Researcher: The surface this binder covers is a valine-rich sheet of β-strands, flanked by a helix and a loop, on a cytoplasmic protein from Bacteria. Here are the two starting sequences.

Target, cytoplasmic protein: MVVGVMELHFALIDNDSLKQKRSVVKRIVHRCRNNFNVSVAEVEDQDFTDRATIGVVAVGNDARYIGGLLDKLEGFVDRLALAELLDAPKTIERY

Starting binder, a 63-residue minibinder: MLEELENMSDKELKSFVDKLQDEVGNESIEEEIDSLDIDNEDDRKRYIAFAIMEIIILKKRNQ

This is the structural model for those sequences.
Amino acid sequence: MVVGVMELHFALIDNDSLKQKRSVVKRIVHRCRNNFNVSVAEVEDQDFTDRATIGVVAVGNDARYIGGLLDKLEGFVDRLALAELLDAPKTIERY
Amino acid sequence: MLEELENMSDKELKSFVDKLQDEVGNESIEEEIDSLDIDNEDDRKRYIAFAIMEIIILKKRNQ
Repeated sequence: MVVGVMELHFALIDNDSLKQKRSVVKRIVHRCRNNFNVSVAEVEDQDFTDRATIGVVAVGNDARYIGGLLDKLEGFVDRLALAELLDAPKTIERY
Repeated sequence: MLEELENMSDKELKSFVDKLQDEVGNESIEEEIDSLDIDNEDDRKRYIAFAIMEIIILKKRNQ
């Protein structure tokens, strides 16, 4: 079993509405979930208006495939431009 | 532990995920589980990924 984990760190520049932040996060999560065979959720910073940390987990049999999947997902959310993507650190481990 | 998830029966995996979901209580992840069919091979991979996500969320709370 190969497990890939990615953290998407977003900024919502000049946003002071928690309702708006949560709406943006839901849109990102739903778009990722509908386009990629992954688990995706907000994992930290739930009470901040101006930032979001979204976790992504992918499971498969091939580390090259999982790495490519996570890279494609990163590019996908960057192009959506629903929030500013600051960083997307990844780890891929075989178990 | 994570290797054990792959070897679980469908019933064991579902029970494990449901138990973790009660502890996690994360709204973002709860919507995902209702759409999954554990008997589908692709959904089983997402089910395992869901379990790993729950573990990650719990670990972050304990830091």

What does each side bring to the contact?

Modeller: First, a caution: every structure and every binding effect discussed here is computed, and none has been measured. The target's strands offer a nonpolar floor, with V3, V5, V43, V56, V57 and V59, plus M1 at one edge and Y95 nearby. Acidic E7 and E44 sit on the strands too. Its helix adds basic K26, H30 and R33, and the loop F36-N37-V38 leads into S39. The binder lays its helix 4 along the strands: I48, A49, I52, M53, I56 and I57 meet the nonpolar floor, R46 reaches the loop, and K60 pairs with target E7 and E44. Binder helix 3 places E32 against target R33, while helix 1 touches M1 and Y95. This design is the first parent.

Researcher: Start at the end of helix 4. Is K60→T likely to make the binder stickier toward the target?

Modeller: No, it is likely unchanged, so the parent stays. K60 forms salt bridges with target E7 and E44 and lies against V43. T60 is short and uncharged, and keeps only a marginal contact with E44. Presumably the rest of the interface carries the load here, since losing those charge pairs costs nothing visible in the prediction.

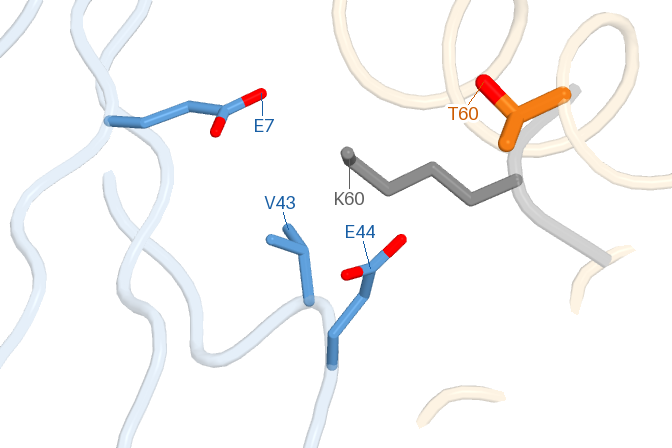
K60→T on the binder near target residues E7, V43 and E44, with the old side chain in gray, the new one in orange and the target's residues in blue. Dashes in these pictures mark polar contacts in a single prediction; some don't hold up in repeat predictions, and the text doesn't count them.

Researcher: Same position, different side chain. Should K60→Y be avoided?

Modeller: Yes, predicted binding drops, and the parent is kept. The lysine's salt bridges to target E7 and E44 are gone, and the model cannot place Y60 reliably. Lost charge alone is a poor explanation, because T60 loses it too without a penalty. The bulk of the aromatic ring may be the problem, but the contacts don't settle it.

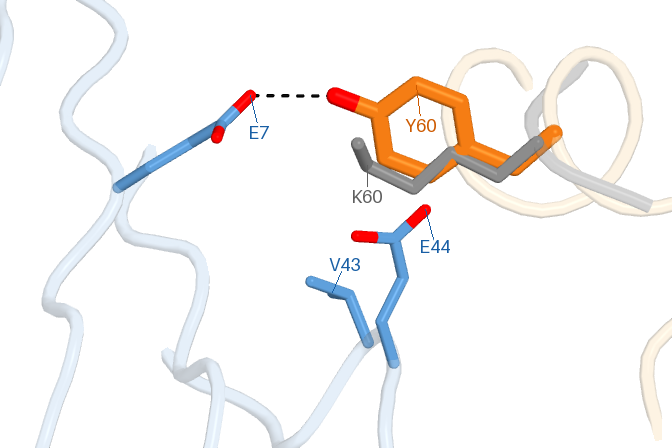
K60→Y on the binder, with target residues E7, V43 and E44.

Researcher: Now a double replacement in the middle of helix 4. If the I48→R plus M53→N variant were made, would it lose grip on the target?

Modeller: Yes, its grip is expected to loosen by a large margin. The parent is unchanged. I48 rests on target V59, and M53 spans S39, V40, A41, G55, V56 and V57. Neither R48 nor N53 settles into a dependable position. The likely reason is polarity: a charged and a polar side chain replace two nonpolar ones over a valine-rich surface. The pair can't say which replacement does more harm.

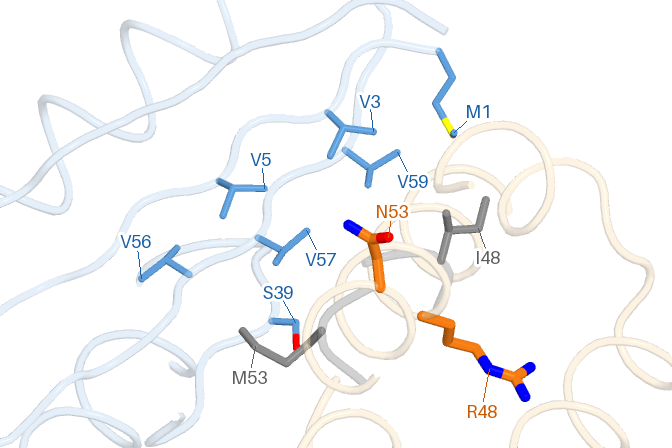
M53→N and I48→R on the binder, laid onto the earlier design's pose, with target residues M1, V3, V5, S39, V56, V57 and V59.

Researcher: Would you be able to tell me whether M53→H together with K60→R damages the interface between this binder and the target?

Modeller: No, predicted binding likely holds, and the parent remains as it was. H53 still covers much of M53's ground on the target, including G55, V56 and V57, and adds a hydrogen bond to S39. R60 keeps the salt bridges to target E7 and E44. Conserved charge at 60 and a ring that still covers the strands at 53 plausibly explain the level result, though the two are not tested apart.

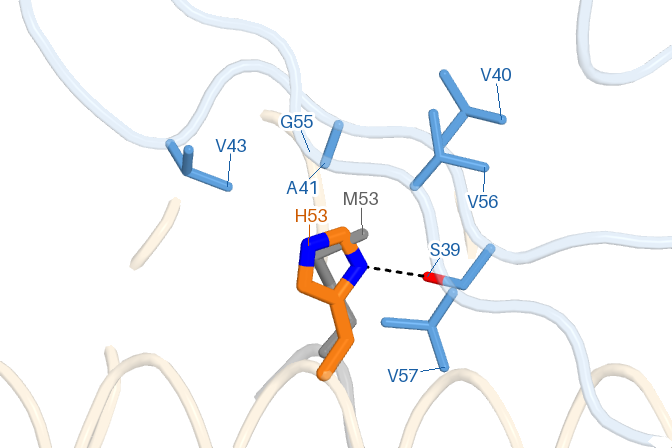
M53→H on the binder, with target residues S39, V40, A41, V43, G55, V56 and V57.

Researcher: On to helix 1. Predict the direction in which E6→S shifts affinity for the target.

Modeller: Neither direction; computed affinity is about level, and the parent stays. E6 touches only M1 of the target, and S6 touches the same residue. The glutamate has no charged partner there, so giving up its charge probably costs little.

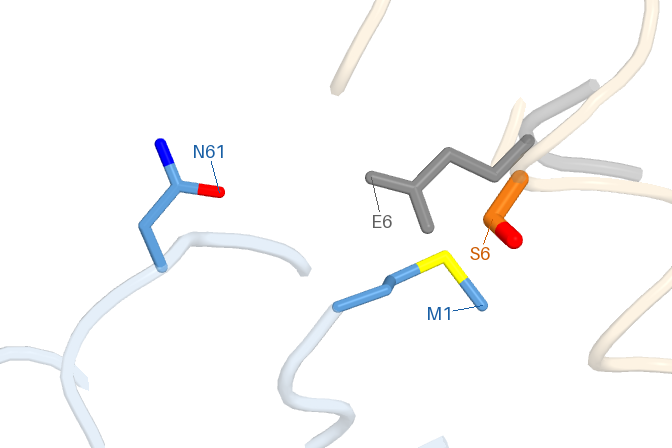
E6→S on the binder, with target residues M1 and N61.

Researcher: Next, helix 3. Identify the impact of E32→V on the binding strength of this binder.

Modeller: Predicted binding strength decreases, so this step is not carried forward. E32 forms a salt bridge with target R33 and a hydrogen bond to S39. V32 can do neither, and its position in the model is uncertain. An uncharged, nonpolar side chain beside a basic residue is the probable fault.

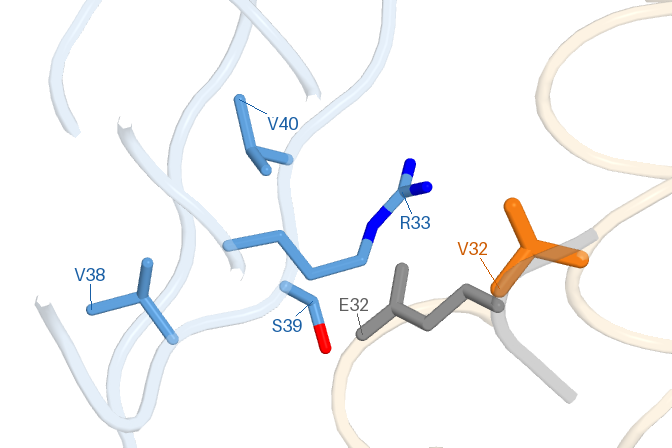
E32→V on the binder, with target residues R33, V38, S39 and V40.

Researcher: Would a longer nonpolar side chain behave differently? Is E32→L likely to make the binder stickier toward the target?

Modeller: No, it is likely much less sticky, and the parent is retained. L32 also gives up the salt bridge to target R33 and the hydrogen bond to S39, again without a clear placement. Extra nonpolar size doesn't appear to replace the missing negative charge.

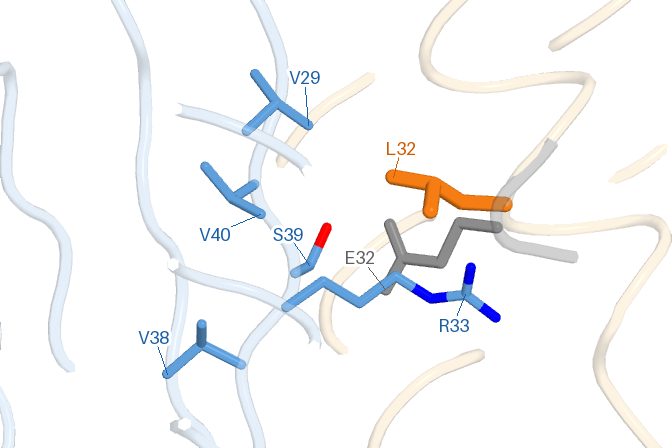
E32→L on the binder, with target residues V29, R33, V38, S39 and V40.

Researcher: Here is a pair at separate sites, L2→V in helix 1 and N26→S in a loop. Should it be avoided?

Modeller: No, it boosts predicted binding by a large margin, and the double variant becomes the new parent. V2 still rests on target Y95, as L2 does. S26 loses N26's hydrogen bond to the backbone of target E42. Elsewhere, binder K45 now lies against target V59 and G60, while S28 leaves A41 and I57 leaves V43. These mixed changes don't explain so large a gain, and neither replacement can claim it alone.

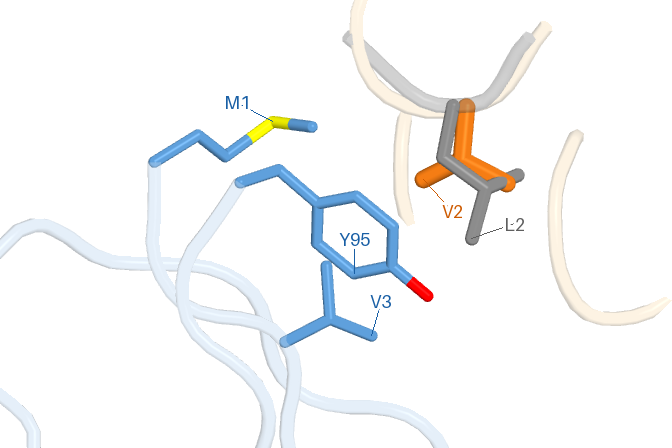
L2→V on the binder, with target residues M1, V3 and Y95.

Researcher: From that parent, if the E30→Q variant were made, would it lose grip on the target?

Modeller: Yes, its grip is predicted to loosen, and the parent stays. E30, in helix 3, has no steady contact with the target, and neither does Q30. The shifts are elsewhere: binder R46 gives up hydrogen bonds to the backbones of target R33 and V38 but gains one to N37. The replacement removes a negative charge, yet no direct contact shows why that matters.

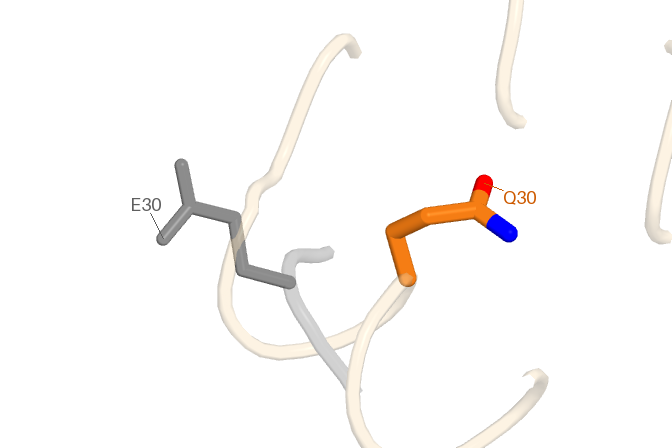
E30→Q on the binder, where no target residue is close enough to be drawn.

Researcher: Back to position 53, with a single replacement. Would you be able to tell me whether M53→V damages the interface between this binder and the target?

Modeller: No, predicted binding likely holds, and the parent is unchanged. V53 is smaller and keeps only S39 and V57 of the target residues that M53 covers. Binder I56 and I57 both move onto target V43, which may compensate. The side chain remains nonpolar, in keeping with the strands beneath it.

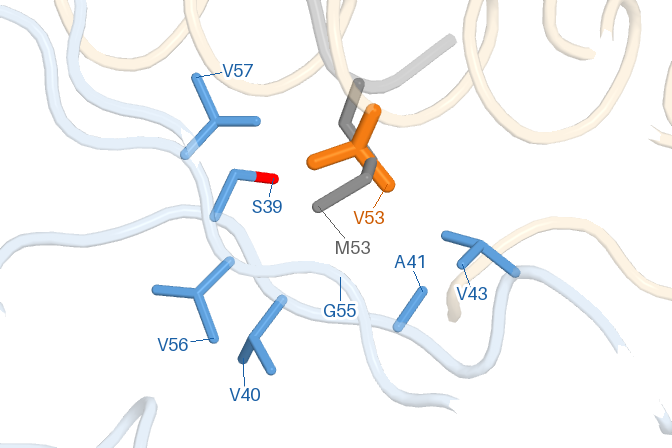
M53→V on the binder, with target residues S39, V40, A41, V43, G55, V56 and V57.

Researcher: Position 60 again, now in the newer parent. Predict the direction in which K60→A shifts affinity for the target.

Modeller: Downward; affinity likely drops a great deal, and the parent is kept. A60 loses the salt bridges to target E7 and E44 and has no steady contact of its own. Alanine is small and nonpolar, so it offers those acidic residues nothing. T60 also loses the charge but stays level; it is polar and keeps a trace of contact with E44. The two are judged against different parents, so that comparison is only suggestive.

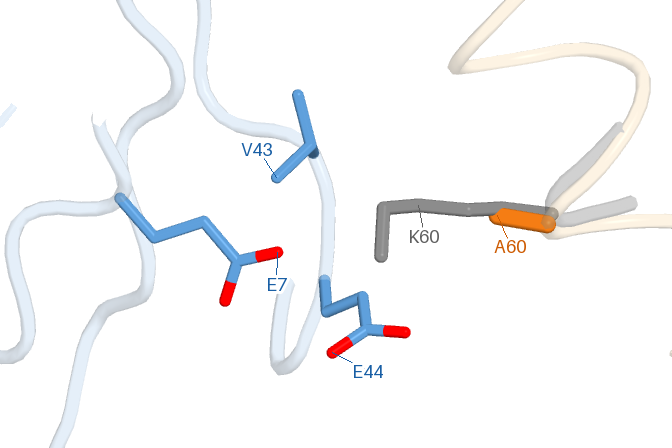
K60→A on the binder, with target residues E7, V43 and E44.

Researcher: Identify the impact of E6→F on the binding strength of this binder.

Modeller: Predicted binding strength increases, and this variant becomes the new parent. E6 touches only target M1. F6 reaches M1, V3, V59 and Y95, a mostly nonpolar patch that a large aromatic side chain should suit better than a charged one. The neutral result with S6 fits: it removes the charge but adds no new coverage.

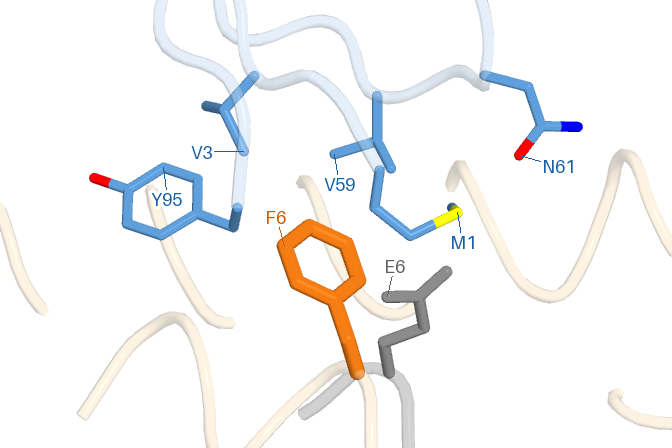
E6→F on the binder, with target residues M1, V3, V59, N61 and Y95.

Researcher: Is E31→Q combined with A49→R likely to make the binder stickier toward the target?

Modeller: No, it is likely far less sticky, so the parent stays. In helix 3, E31 hydrogen-bonds to target S39 and touches R33; Q31 holds neither. In helix 4, A49 sits on target V57, whereas R49 contacts N37, V38, S39, V57 and V59 and adds hydrogen bonds. More contacts therefore don't mean stronger predicted binding. A large charged side chain may fit poorly where alanine sits, but the pair leaves the blame undivided.

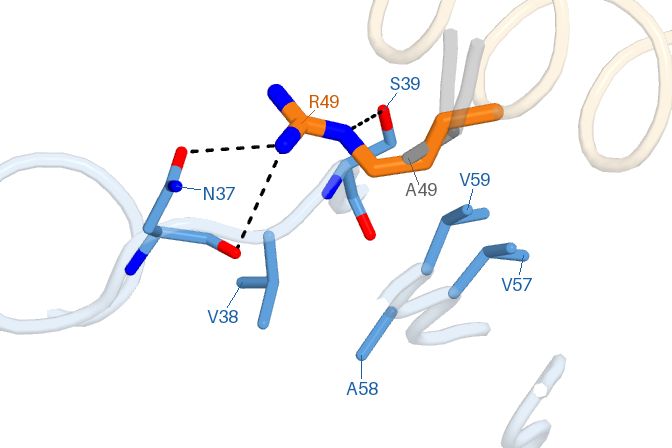
A49→R on the binder, with target residues N37, V38, S39, V57, A58 and V59.

Researcher: Should K45→Q be avoided?

Modeller: Yes, predicted binding drops sharply, and the parent is retained. K45, in helix 4, lies against target V59 and G60; Q45 keeps V59 only. Binder E31 also loses its contacts with S39, while E32 gains a salt bridge with R33. Glutamine is shorter and uncharged, but K45 has no acidic partner among its contacts, so the size of the loss remains unexplained.

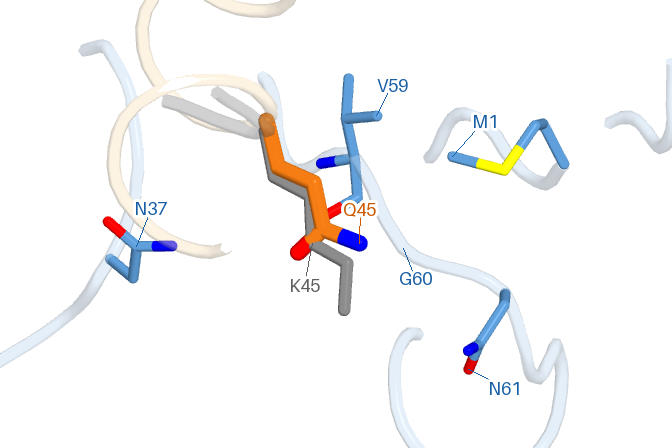
K45→Q on the binder, with target residues M1, N37, V59, G60 and N61.

Researcher: If the R46→D variant were made, would it lose grip on the target?

Modeller: Yes, its grip is expected to loosen greatly, and the parent is unchanged. R46 hydrogen-bonds to the backbones of target R33 and V38 and lies against N37. D46 has only a hydrogen bond to S39, and the whole modelled pose shifts. Opposite charge near target R33 might look attractive, yet the shorter side chain probably can't replace arginine's several loop contacts.

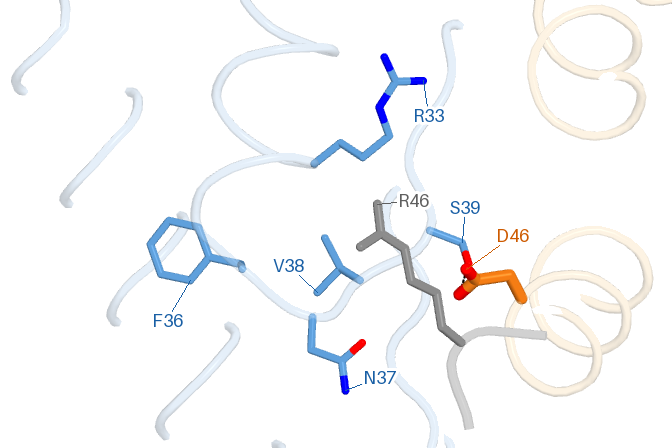
R46→D on the binder, with target residues R33, F36, N37, V38 and S39.

Researcher: Would you be able to tell me whether A49→G damages the interface between this binder and the target?

Modeller: No, it likely benefits binding, and this variant becomes the new parent. G49 makes only faint contact with target S39, V57 and V59, so the gain doesn't come from a larger local contact. Elsewhere, binder S28 gains a hydrogen bond to the backbone of E42, and E31 exchanges its S39 contacts for a salt bridge with K26. Glycine's minimal size may allow a better overall fit, though that is only an inference.

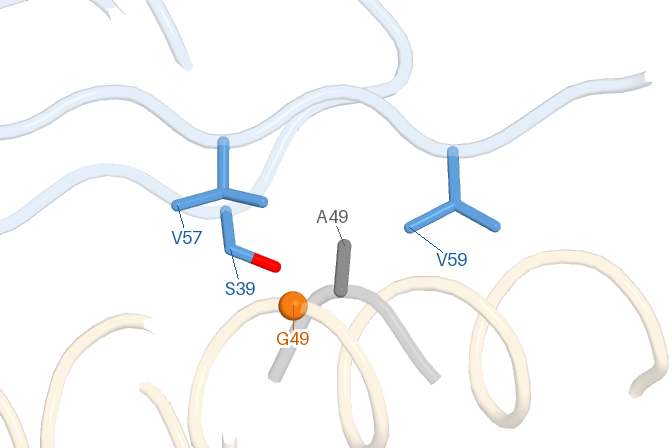
A49→G on the binder, with target residues S39, V57 and V59.

Researcher: Predict the direction in which F6→H plus E32→K shifts affinity for the target.

Modeller: Downward; affinity likely falls by a wide margin, and the parent stays. H6 keeps target M1 but loses V3, V59 and Y95. K32 replaces a salt bridge to target R33 with a second positive charge, and has only slight contact with V29 and V40. Less nonpolar coverage and like-charge repulsion are both plausible causes, but their shares can't be separated.

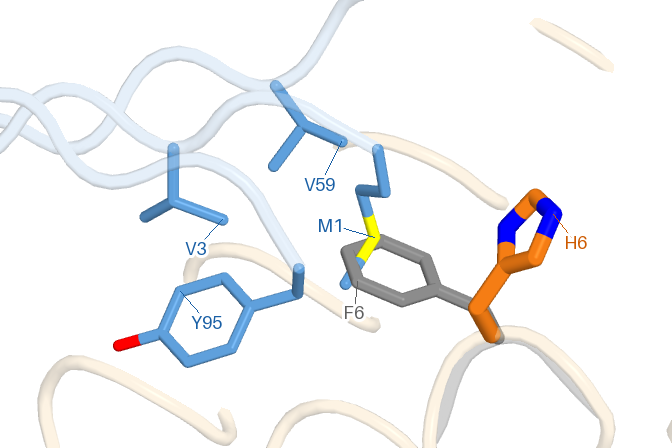
F6→H on the binder, with target residues M1, V3, V59 and Y95.

Researcher: Identify the impact of E32→Y with R46→N on the binding strength of this binder.

Modeller: Predicted binding strength decreases severely, and the parent is kept. Y32 lies on target R33 and hydrogen-bonds to the backbone of V38, but the salt bridge is gone. N46 keeps hydrogen bonds to N37 and, through its own backbone, to S39. It loses R46's bonds to the backbones of R33, F36 and V38. Lost charge at 32 and shorter reach at 46 may both contribute; the pair doesn't rank them.

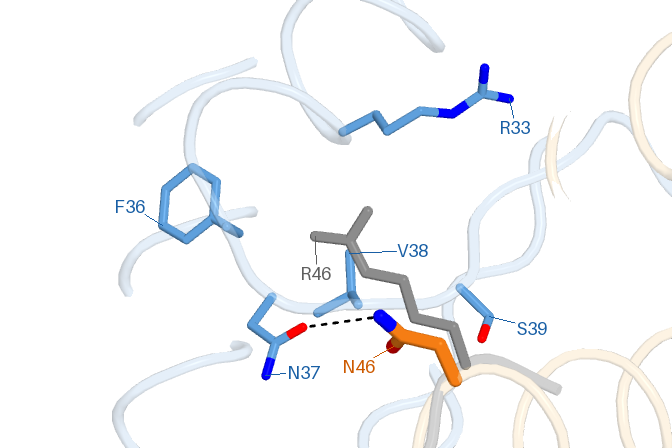
R46→N on the binder, with target residues R33, F36, N37, V38 and S39.

Researcher: Which design stands as the overall best, then?

Modeller: The parent that carries L2→V, N26→S, E6→F and A49→G. Its binding is predicted to be far stronger than the starting design's, and its modelled interface is confident.

Best design: MVEELFNMSDKELKSFVDKLQDEVGSESIEEEIDSLDIDNEDDRKRYIGFAIMEIIILKKRNQ

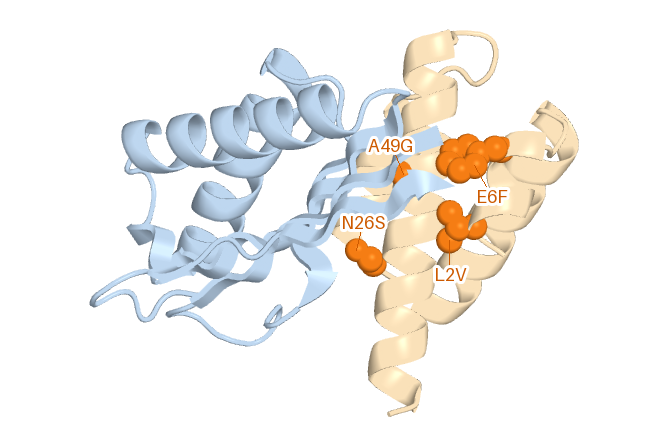
The whole complex, with the target in pale blue, the binder in pale orange and the side chains that differ from the start as orange spheres.

Researcher: What does this target want from a binder?

Modeller: The predictions favor a nonpolar face on helix 4, laid over the target's valine-rich strands. I52, I56 and I57 supply it without having been varied. Position 53 tolerates valine, and histidine in a pair; asparagine appears only in a pair that fails, alongside arginine at 48. Position 6 favors a large aromatic side chain over M1, V3, V59 and Y95.

Around that core, charge should match the target. Position 32 favors glutamate facing R33: valine and leucine both weaken predicted binding, and lysine and tyrosine appear only in failing pairs. Position 46 favors arginine, whose reach serves the loop; aspartate is poor, and asparagine fails in company. Position 60 favors lysine near E7 and E44. Arginine holds level in a pair and threonine holds level alone, but tyrosine and especially alanine are best avoided. Lysine at 45 is also worth keeping, as is glutamate at 30, though the contacts explain neither.

Position 49 favors very little side chain: glycine improves on alanine, while arginine fails alongside a change at 31. Valine at 2 and serine at 26 are worth keeping together, since their separate effects are unknown. The broader lesson is to judge the fit of the whole interface, because adding contacts at one position doesn't reliably strengthen predicted binding.